Client: The target is a putative quinol monooxygenase from Bacillaceae, possibly one domain of it: MKYGLYGKLVAAEGKRTQLAEIMTNVASFMNEVEGCELYIVNQTDEEPDAICVFEVWKDAEAHQSSLSLETTRNLIAQAKPILEDVQRIHTLETVAGKGIN

The starting binder is a nanobody: EVQLVESGGGVVQPGGSLRLSCAASGSISGLLKSAWYRQAPGKQRELVALIRYSGSIKSADSVKGRFTISRVNAKDTVYLQMNSLRPEDTALYYCYMQDAPFFDPEPYWGQGTLVTVSS

Predicted structure:
């Protein structure tokens, strides 16, 4: 089974647009990360400070290994000054999906 | 493995003061935030105060002006100075630290230290 995640990043008030720009760079970097199969960054009017991220990984080990990459550490460092909270809403067993293979 | 150890709880009269401390037993590479929560019997755990990576602080309205959160940057240690204590501050106080190495939270909780405010 593939390893799925649904997470939420909460920006400081008025900073969601800035966070979304950083997360756009994160998503672009994921094209170079082996084992990352899907990385989708979303925002919603229902939660004006939130960025929601859907992820699919080959397995949990691939996801865990990505946490130690130098580039990933650099990207979180850019976001930390404007982050209010980071939440893992669900850890998922990905059963099927269009756009993942 | 990181474990959080609280200390400084005890019994105190109304109007008194206590200082809680929390130390991490392991190394945390980059904290996003540190906080104190409390839970009175039969109630849900609630935030008391937090301090973010930026140094910005948030406190519950019920403790503003009375409680101060602080940290020691050279150590993984966070404090809660509690002044002008009231009986309604009686609770089990928990230390919380959140690392987020890459947009994925790693929460750590202490075991709690009891604060009792009674005459």
């Amino acid at each position: 089974m593939k390893y799925g995640l649904y997470g939420k990043l909460v920006a400081a008030e008025g900073k969601r647009t800035q966070l979304a720009e950083i997360m756009t760079n994160v998503a672009s970097f994921m094209n170079e990360v082996e084992g990352c199969e899907l990385y989708i960054v979303n925002q919603t009017d229902e939660e004006p400070d939130a960025i929601c991220v859907f992820e699919v990984w080959k397995d949990a080990e691939a996801h865990q290994s990505s946490l130690s990459l130098e580039t990933t550490r650099n990207l979180i460092a850019q976001a930390k000054p404007i982050l209010e909270d980071v939440q893992r809403i669900h850890t998922l067993e990905t059963v099927a999906g269009k756009g993942i293979n | 493995e990181v474990q959080l150890v609280e200390s400084g709880g005890g019994v105190v009269q109304p109007g008194g003061s206590l200082r809680l401390s929390c130390a991490a037993s392991g190394s945390i590479s980059g904290l996003l935030k540190s906080a104190w929560y409390r839970q009175a019997p039969g109630k849900q755990r609630e935030l008391v105060a937090l301090i973010r990576y930026s140094g910005s602080i948030k406190s519950a309205d019920s403790v503003k002006g009375r409680f101060t959160i602080s940290r020691v940057n050279a150590k993984d240690t966070v404090y809660l100075q509690m002044n002008s204590l009231r009986p309604e501050d009686t609770a089990l106080y928990y230390c919380y630290m959140q690392d987020a190495p890459f947009f994925d939270p790693e929460p750590y909780w202490g075991q709690g230290t009891l604060v009792t405010v009674s005459s």

Where does it sit?

Consultant: Against a target strand running from Glu84 to Arg88 and the helices beside it. The binder's CDR1 and CDR2 loops meet the target around Lys80, Glu84 and Asp85, while CDR3 reaches toward hydrophobic target residues such as Leu9, Met23, Leu67 and Ile76. Numbering is sequential along each chain, with no antibody scheme. All structures and outcomes here are computed, not measured.

Client: Take a mutant with binder Lys33 to Arg, Arg52 to Ile and Phe103 to Leu. How does it fare?

Consultant: It comes out ahead in the prediction, and all three replacements are kept. In CDR1, Arg33 preserves the salt bridge to target Asp85 and adds a hydrogen bond to the Glu84 backbone. In CDR2, Ile52 still touches target Glu84 but gives up a salt bridge. In CDR3, Leu103 retains target Leu9, Met23 and Ile76 while losing Ala79 and Leu83. No single replacement can be credited.

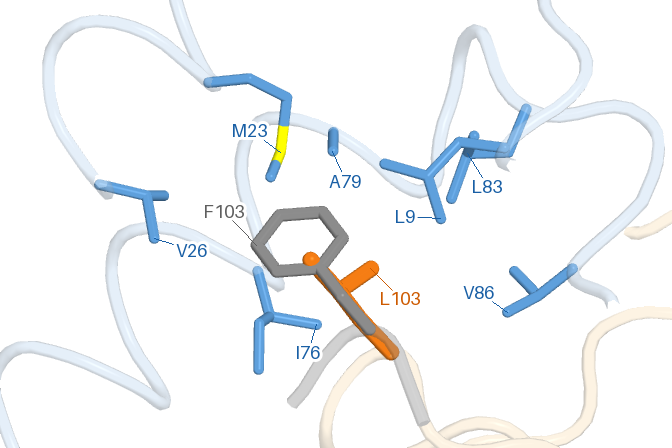
Binder Phe103 to Leu near target Leu9, Met23 and Ile76, with the old side chain gray, the new one orange and target residues blue. The close-ups each come from a single predicted structure, whose polar contacts are dashed; only those that persist from model to model count as bonds in the text.

Client: What about Gln98 to Lys, in CDR3?

Consultant: The prediction puts it ahead, making it the best design so far. Both side chains hydrogen-bond to the backbone of target Val86, but lysine turns a hydrogen bond with target Asp85 into a salt bridge. Matching that negative charge probably explains the gain.

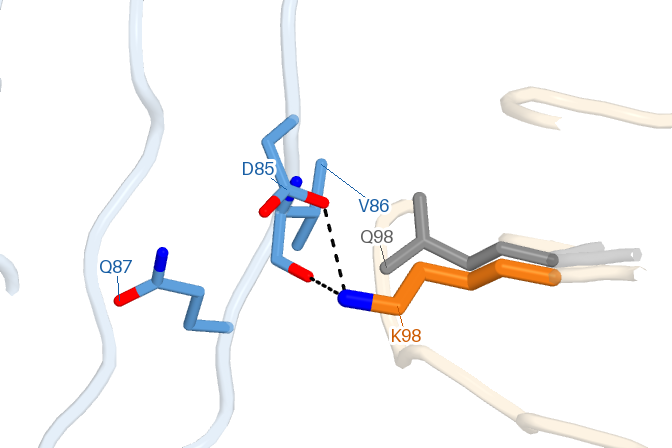
Binder Gln98 to Lys beside target Asp85, Val86 and Gln87.

Client: And Ile52 to Lys, Tyr53 to Trp and Asp99 to Tyr together?

Consultant: That mutant falls far behind in the prediction and is dropped. Beforehand, Ile52 rests on target Glu84, Tyr53 lies against target Lys80 and Pro81, and Asp99 grazes that lysine. Afterward the binder has no reliable placement, so contacts cannot identify the cause.

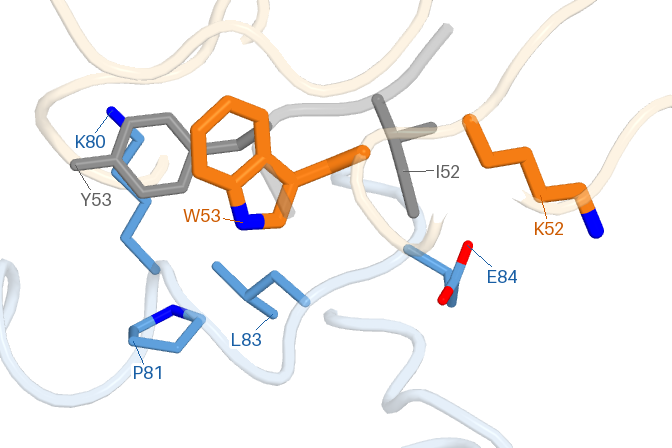
Binder Tyr53 to Trp and Ile52 to Lys, with target Lys80, Pro81 and Glu84.

Client: How does Phe102 to Met do, in CDR3?

Consultant: It comes out about level, so Phe102 stays. Methionine keeps the ring's contacts with target Leu67 and Ile76 and trades Arg73 for Thr72. A flexible hydrophobic chain seems to cover this helical surface about as well.

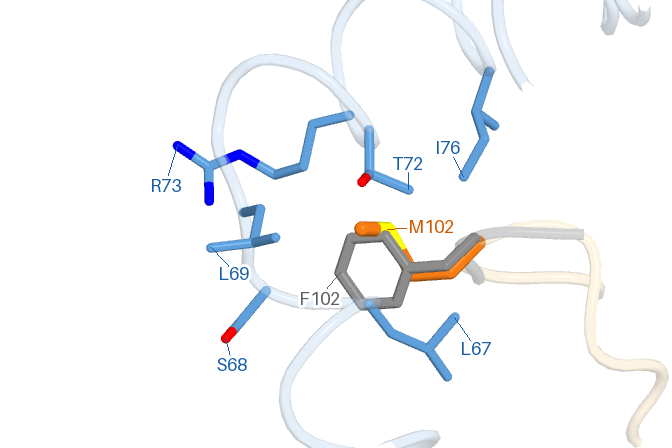
Binder Phe102 to Met among target Leu67, Thr72, Arg73 and Ile76.

Client: What happens with Lys98 to Tyr?

Consultant: The prediction leaves it far behind the best design so far, and Lys98 remains. Lysine pairs with target Asp85 and reaches the Val86 backbone; with tyrosine, no trustworthy complex emerges. Since uncharged glutamine also makes contacts here, the rigid, bulky ring may matter as well as the lost charge.

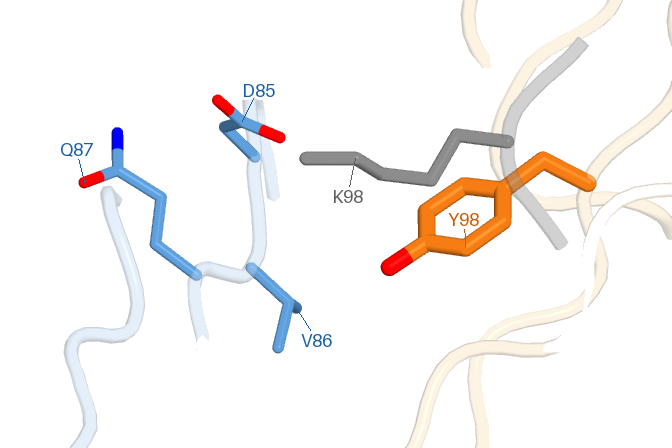
Binder Lys98 to Tyr by target Asp85, Val86 and Gln87.

Client: And Phe102 to Leu?

Consultant: There is no real change in the prediction, and it is not adopted. Leucine touches target Leu67, Arg73 and Ile76, just as phenylalanine does. Together with methionine, it suggests that hydrophobic bulk suffices here in this design, aromatic or not.

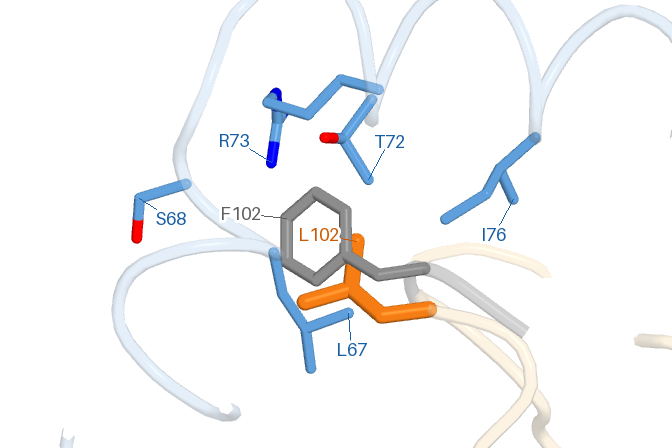
Binder Phe102 to Leu near target Leu67, Arg73 and Ile76.

Client: What does Pro101 to Ile do next door?

Consultant: It comes out ahead and is carried forward. Proline has no lasting target contact, whereas isoleucine settles against target Leu67. Binder Phe102 also gains target Val26 and Leu75, and binder Leu103 gains Gly7, though binder Pro105 loses Val86 and Gln87. Removing proline's backbone constraint may let the loop seat itself better.

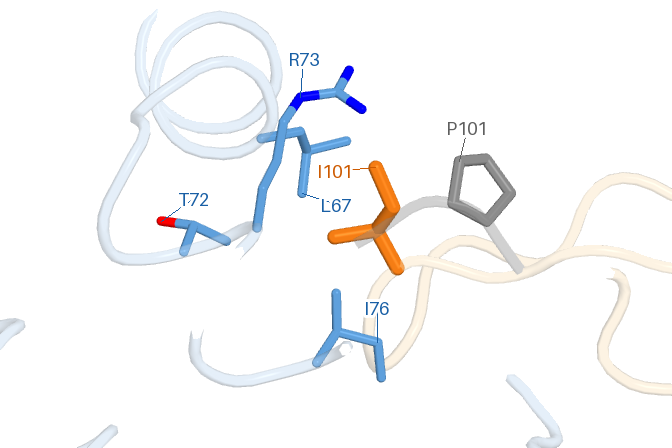
Binder Pro101 to Ile with target Leu67, Thr72, Arg73 and Ile76.

Client: How about Ala100 to Ser?

Consultant: This mutant lands behind in the prediction and is set aside. Alanine sits against target Val86, while serine only brushes Val86, Ile76 and Lys80. Binder Pro105 also loses target Arg88. The hydroxyl may fit this largely nonpolar spot less well, at least with the loop as it stands.

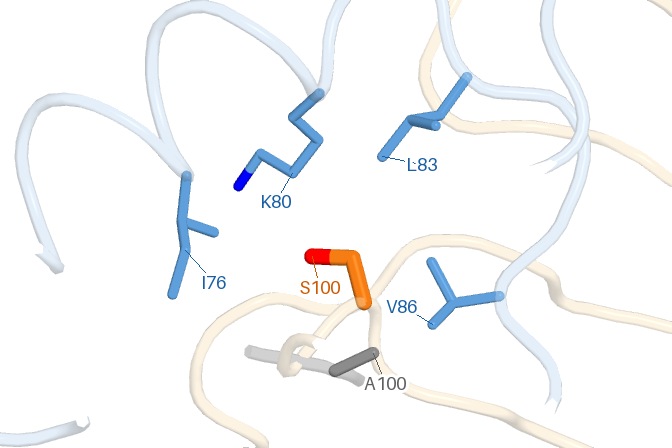
Binder Ala100 to Ser amid target Ile76, Lys80, Leu83 and Val86.

Client: Suppose the replacements are Arg33 to His, Lys98 to Asn and Ala100 to Gln?

Consultant: They come out far behind, and none is kept. The original residues engage target Glu84, Asp85 and Val86, but the mutant cannot be placed with confidence. Removing both salt bridges to Asp85 is a plausible cause, although the larger residue at 100 could contribute.

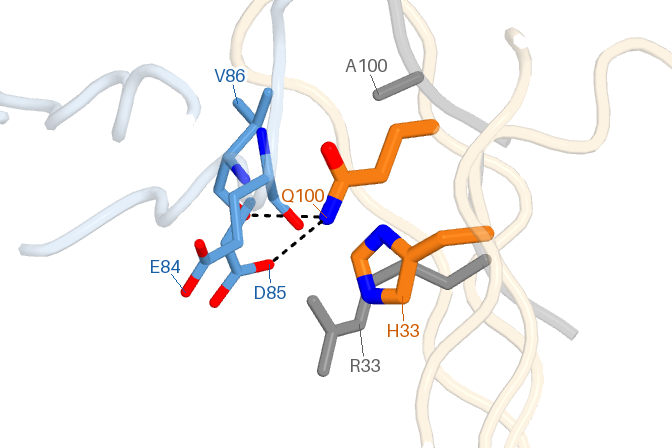
Binder Arg33 to His and Ala100 to Gln along target Glu84, Asp85 and Val86.

Client: And Pro107 to Glu, late in CDR3?

Consultant: In the prediction it moves ahead, becoming the best design so far. Neither residue makes a persistent contact with the target, so the contacts do not explain the gain.

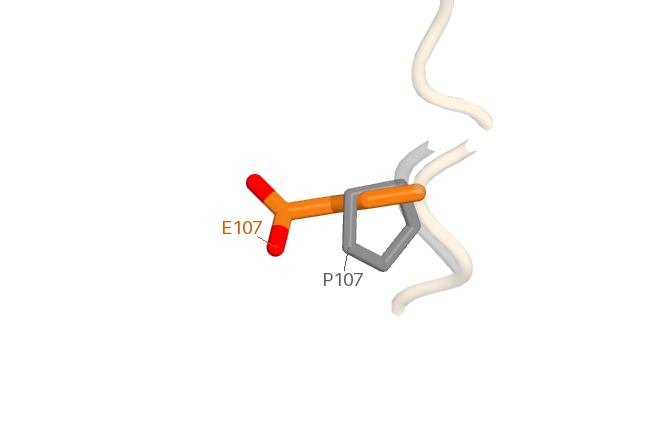
Binder Pro107 to Glu, with no target residue close enough to draw.

Client: What about Ala100 to Ser combined with Pro105 to Ile and Glu106 to Thr?

Consultant: The combination comes out ahead, and all three are retained. Ser100 now holds alanine's contact with target Val86. Position 105 shifts from target Arg88 to Val86, a natural partner for isoleucine, while 106 stays clear of the target. The gain comes despite binder Asp104 losing its salt bridge to target Arg88 and binder Leu103 losing target Lys8. Serine alone falls behind in the earlier design, so it may depend on its neighbors or simply be outweighed by them.

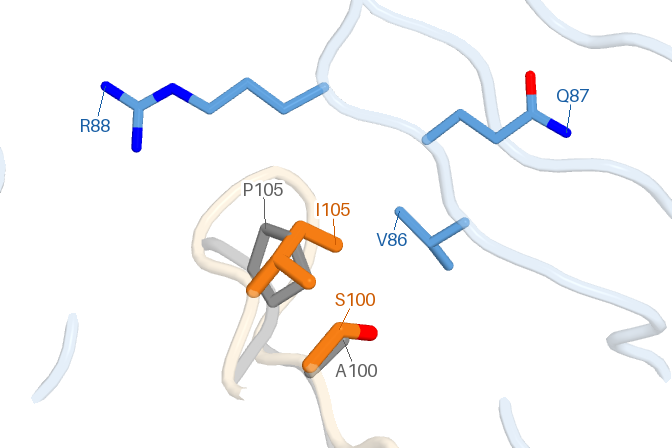
Binder Ala100 to Ser and Pro105 to Ile beside target Val86, Gln87 and Arg88.

Client: How do Tyr53 to Met, Ile101 to Thr and Leu103 to Phe fare?

Consultant: They finish behind in the prediction and are discarded. Met53 keeps target Lys80 and Pro81, and Thr101 keeps target Leu67 while swapping Arg73 for Ile76. Leu103 by now lies on target Leu5 and Gly7; phenylalanine spreads farther across those strands and adds a backbone hydrogen bond to target Arg88. Binder Phe102, however, loses target Leu9, Thr72 and Leu75. The larger neighbor may displace it, though no replacement is isolated.

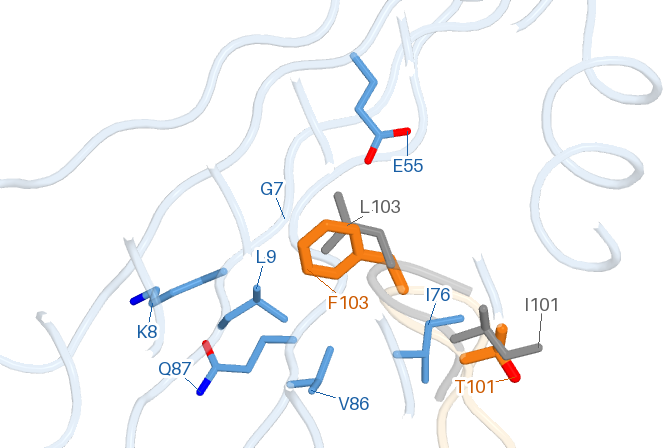
Binder Leu103 to Phe and Ile101 to Thr, with target Gly7, Leu9, Ile76 and Val86.

Client: What of Leu32 to Pro, in CDR1?

Consultant: It comes out far behind, so Leu32 stays. Leucine nestles against target Leu83, Asp85 and Val86, and proline holds none of them. Binder Tyr53 also loses target Pro81, and new contacts from binder Leu31 and Ile105 do not compensate. The leucine looks like a hydrophobic anchor.

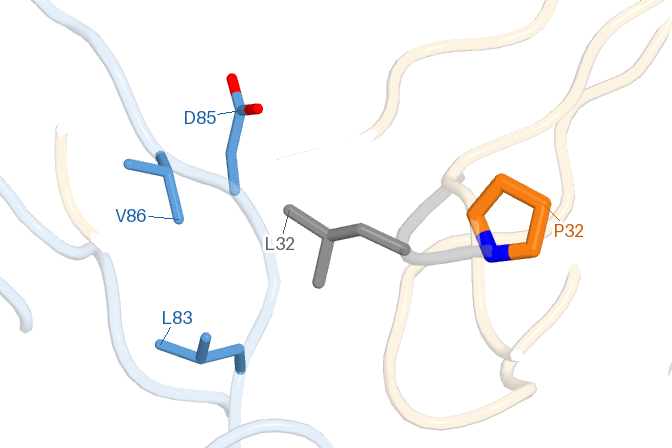
Binder Leu32 to Pro next to target Leu83, Asp85 and Val86.

Client: And Ile101 to Val?

Consultant: The prediction is essentially a tie, and Ile101 is retained. The shorter valine keeps target Leu67 but loses Arg73, suggesting that Leu67 is the more useful contact.

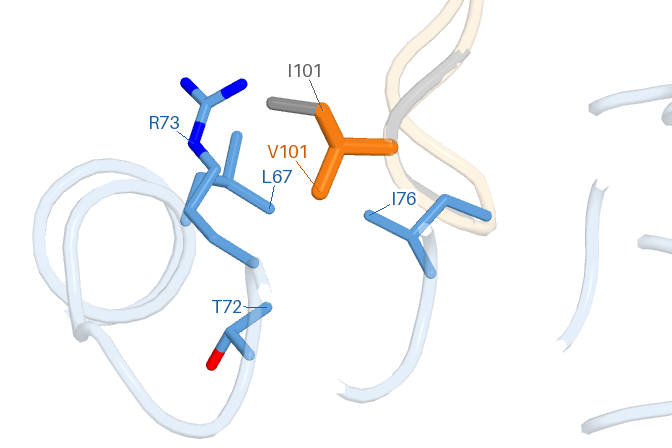
Binder Ile101 to Val near target Leu67 and Arg73.

Client: How does Tyr53 to Leu compare?

Consultant: It trails the best design so far in the prediction and is dropped. Tyrosine covers target Lys80 and Pro81, whereas leucine reaches only Lys80, and added contacts from binder Ile101 and Ile105 do not make up for it. The broad ring probably suits the proline's surface better.

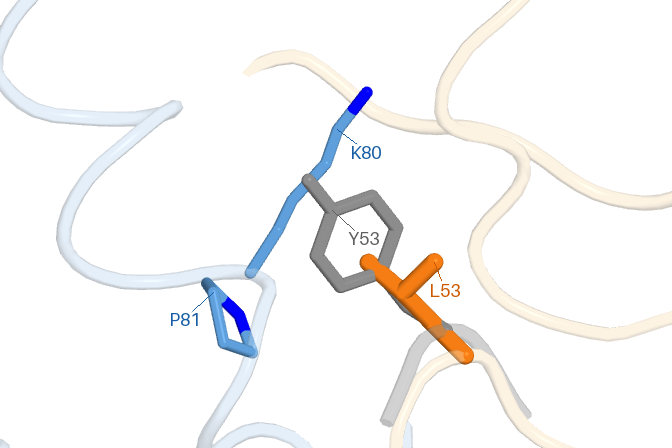
Binder Tyr53 to Leu by target Lys80 and Pro81.

Client: What about Leu32 to Lys?

Consultant: That puts the design far behind in the prediction, and it is not kept. Lysine loses leucine's contacts with target Leu83, Asp85 and Val86, forming no steady salt bridge despite the nearby acid. Binder Gly30 also loses its backbone hydrogen bond to target Lys80, and binder Leu31 and Tyr53 shift their contacts. As with proline, the likely cost is lost hydrophobic packing.

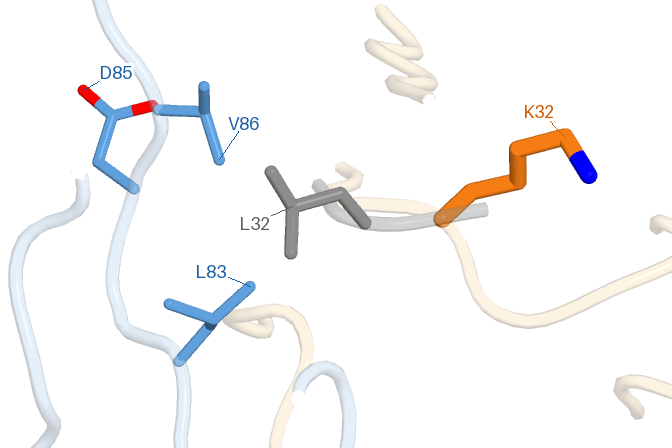
Binder Leu32 to Lys with target Leu83, Asp85 and Val86.

Client: And Gly30 to Ser, Leu32 to Val and Ser54 to Gly?

Consultant: Far behind is where this mutant comes out, so all three are left out. Ser30 lacks glycine's hydrogen bond to target Lys80, Val32 only skims target Glu84 and Asp85, and position 54 grazes target Pro81 either way. Binder Arg33 loses its bond to the target's Glu84 backbone, and binder Asp99 its salt bridge to Lys80. Valine may be too short to stand in for leucine, but the blame cannot be divided.

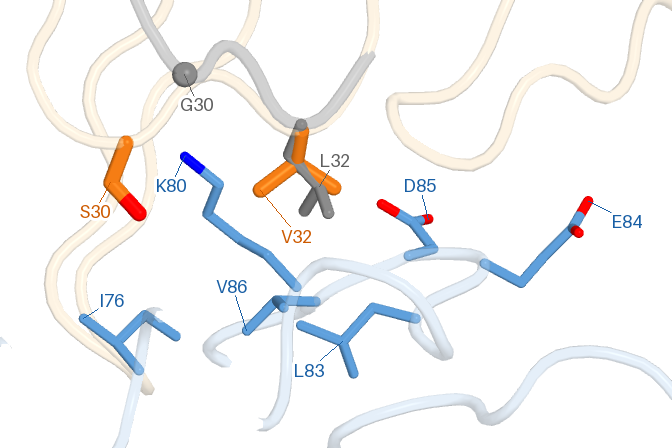
Binder Leu32 to Val and Gly30 to Ser near target Lys80, Leu83, Asp85 and Val86.

Client: What does Arg33 to Tyr give?

Consultant: A mutant that comes out behind, leaving Arg33 in place. Arginine forms a salt bridge with target Asp85 and hydrogen-bonds to the Glu84 backbone, while tyrosine hardly reaches either. This acidic stretch appears to prefer a long, positive side chain.

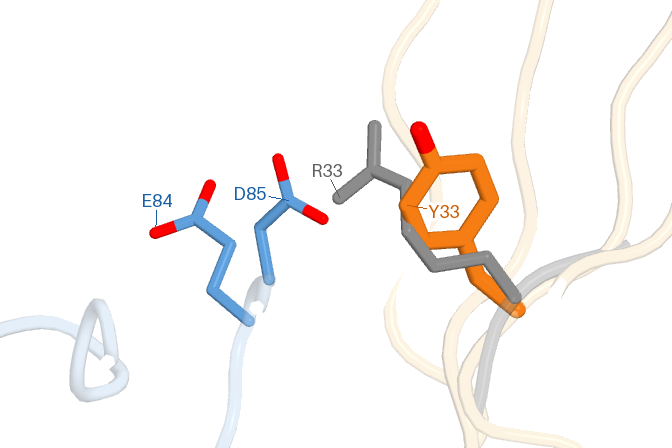
Binder Arg33 to Tyr beside target Glu84 and Asp85.

Client: How about Leu32 to Tyr, Phe102 to Gly and Leu103 to Trp?

Consultant: The prediction places it far behind, and it is dropped. Tyr32 loses leucine's hold on target Leu83, Asp85 and Val86. Gly102 gives up the ring's pocket, lined by target Leu9, Met23, Val26, Thr72, Leu75 and Ile76. Trp103 reaches well beyond target Leu5 and Gly7, hydrogen-bonding to Glu55 and Arg88, but that apparently cannot offset the losses, which include binder Asp99's salt bridge to target Lys80.

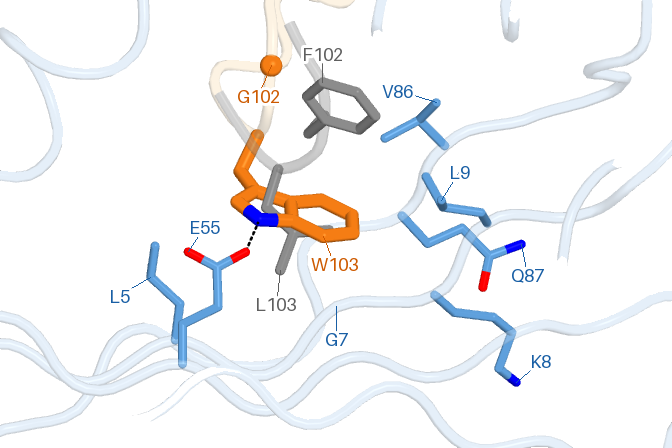
Binder Leu103 to Trp and Phe102 to Gly, with target Leu5, Gly7, Leu9 and Glu55.

Client: Which design is best overall?

Consultant: The one carrying Arg33, Ile52, Lys98, Ser100, Ile101, Leu103, Ile105, Thr106 and Glu107. It comes out far ahead of the start in the prediction, with a confidently modelled interface, though real binding is unknown.

Its sequence is: EVQLVESGGGVVQPGGSLRLSCAASGSISGLLRSAWYRQAPGKQRELVALIIYSGSIKSADSVKGRFTISRVNAKDTVYLQMNSLRPEDTALYYCYMKDSIFLDITEYWGQGTLVTVSS

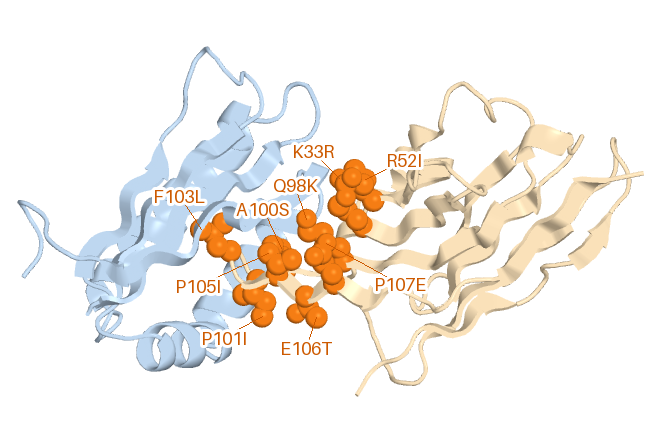
The whole final complex, with the target pale blue, the binder pale orange and side chains that differ from the start as orange spheres.

Client: So what does this target want from a binder?

Consultant: The predictions favor positive side chains at binder positions 33 and 98, pairing with target Asp85 and hydrogen-bonding to the strand's backbone. Beside them, they favor leucine at 32 against target Leu83 and Val86, and tyrosine at 53 over target Lys80 and Pro81. The final model also pairs binder Lys58 with target Glu84, and binder Asp99 and the Gly30 backbone with target Lys80, though none is changed alone.

In CDR3, they favor a branched hydrophobic residue at 101 against target Leu67 and hydrophobic bulk at 102, where phenylalanine ends up between target Leu9 and the helices. Leu103 on the strands and Ser100 and Ile105 on target Val86 are supported only in combinations, and Glu107 helps without a steady contact.

They argue against proline or lysine at 32, tyrosine at 33 or 98, and leucine at 53. Large rings at 103 deserve caution too: they add contacts, yet both mutants that introduce one, alongside other replacements, come out behind.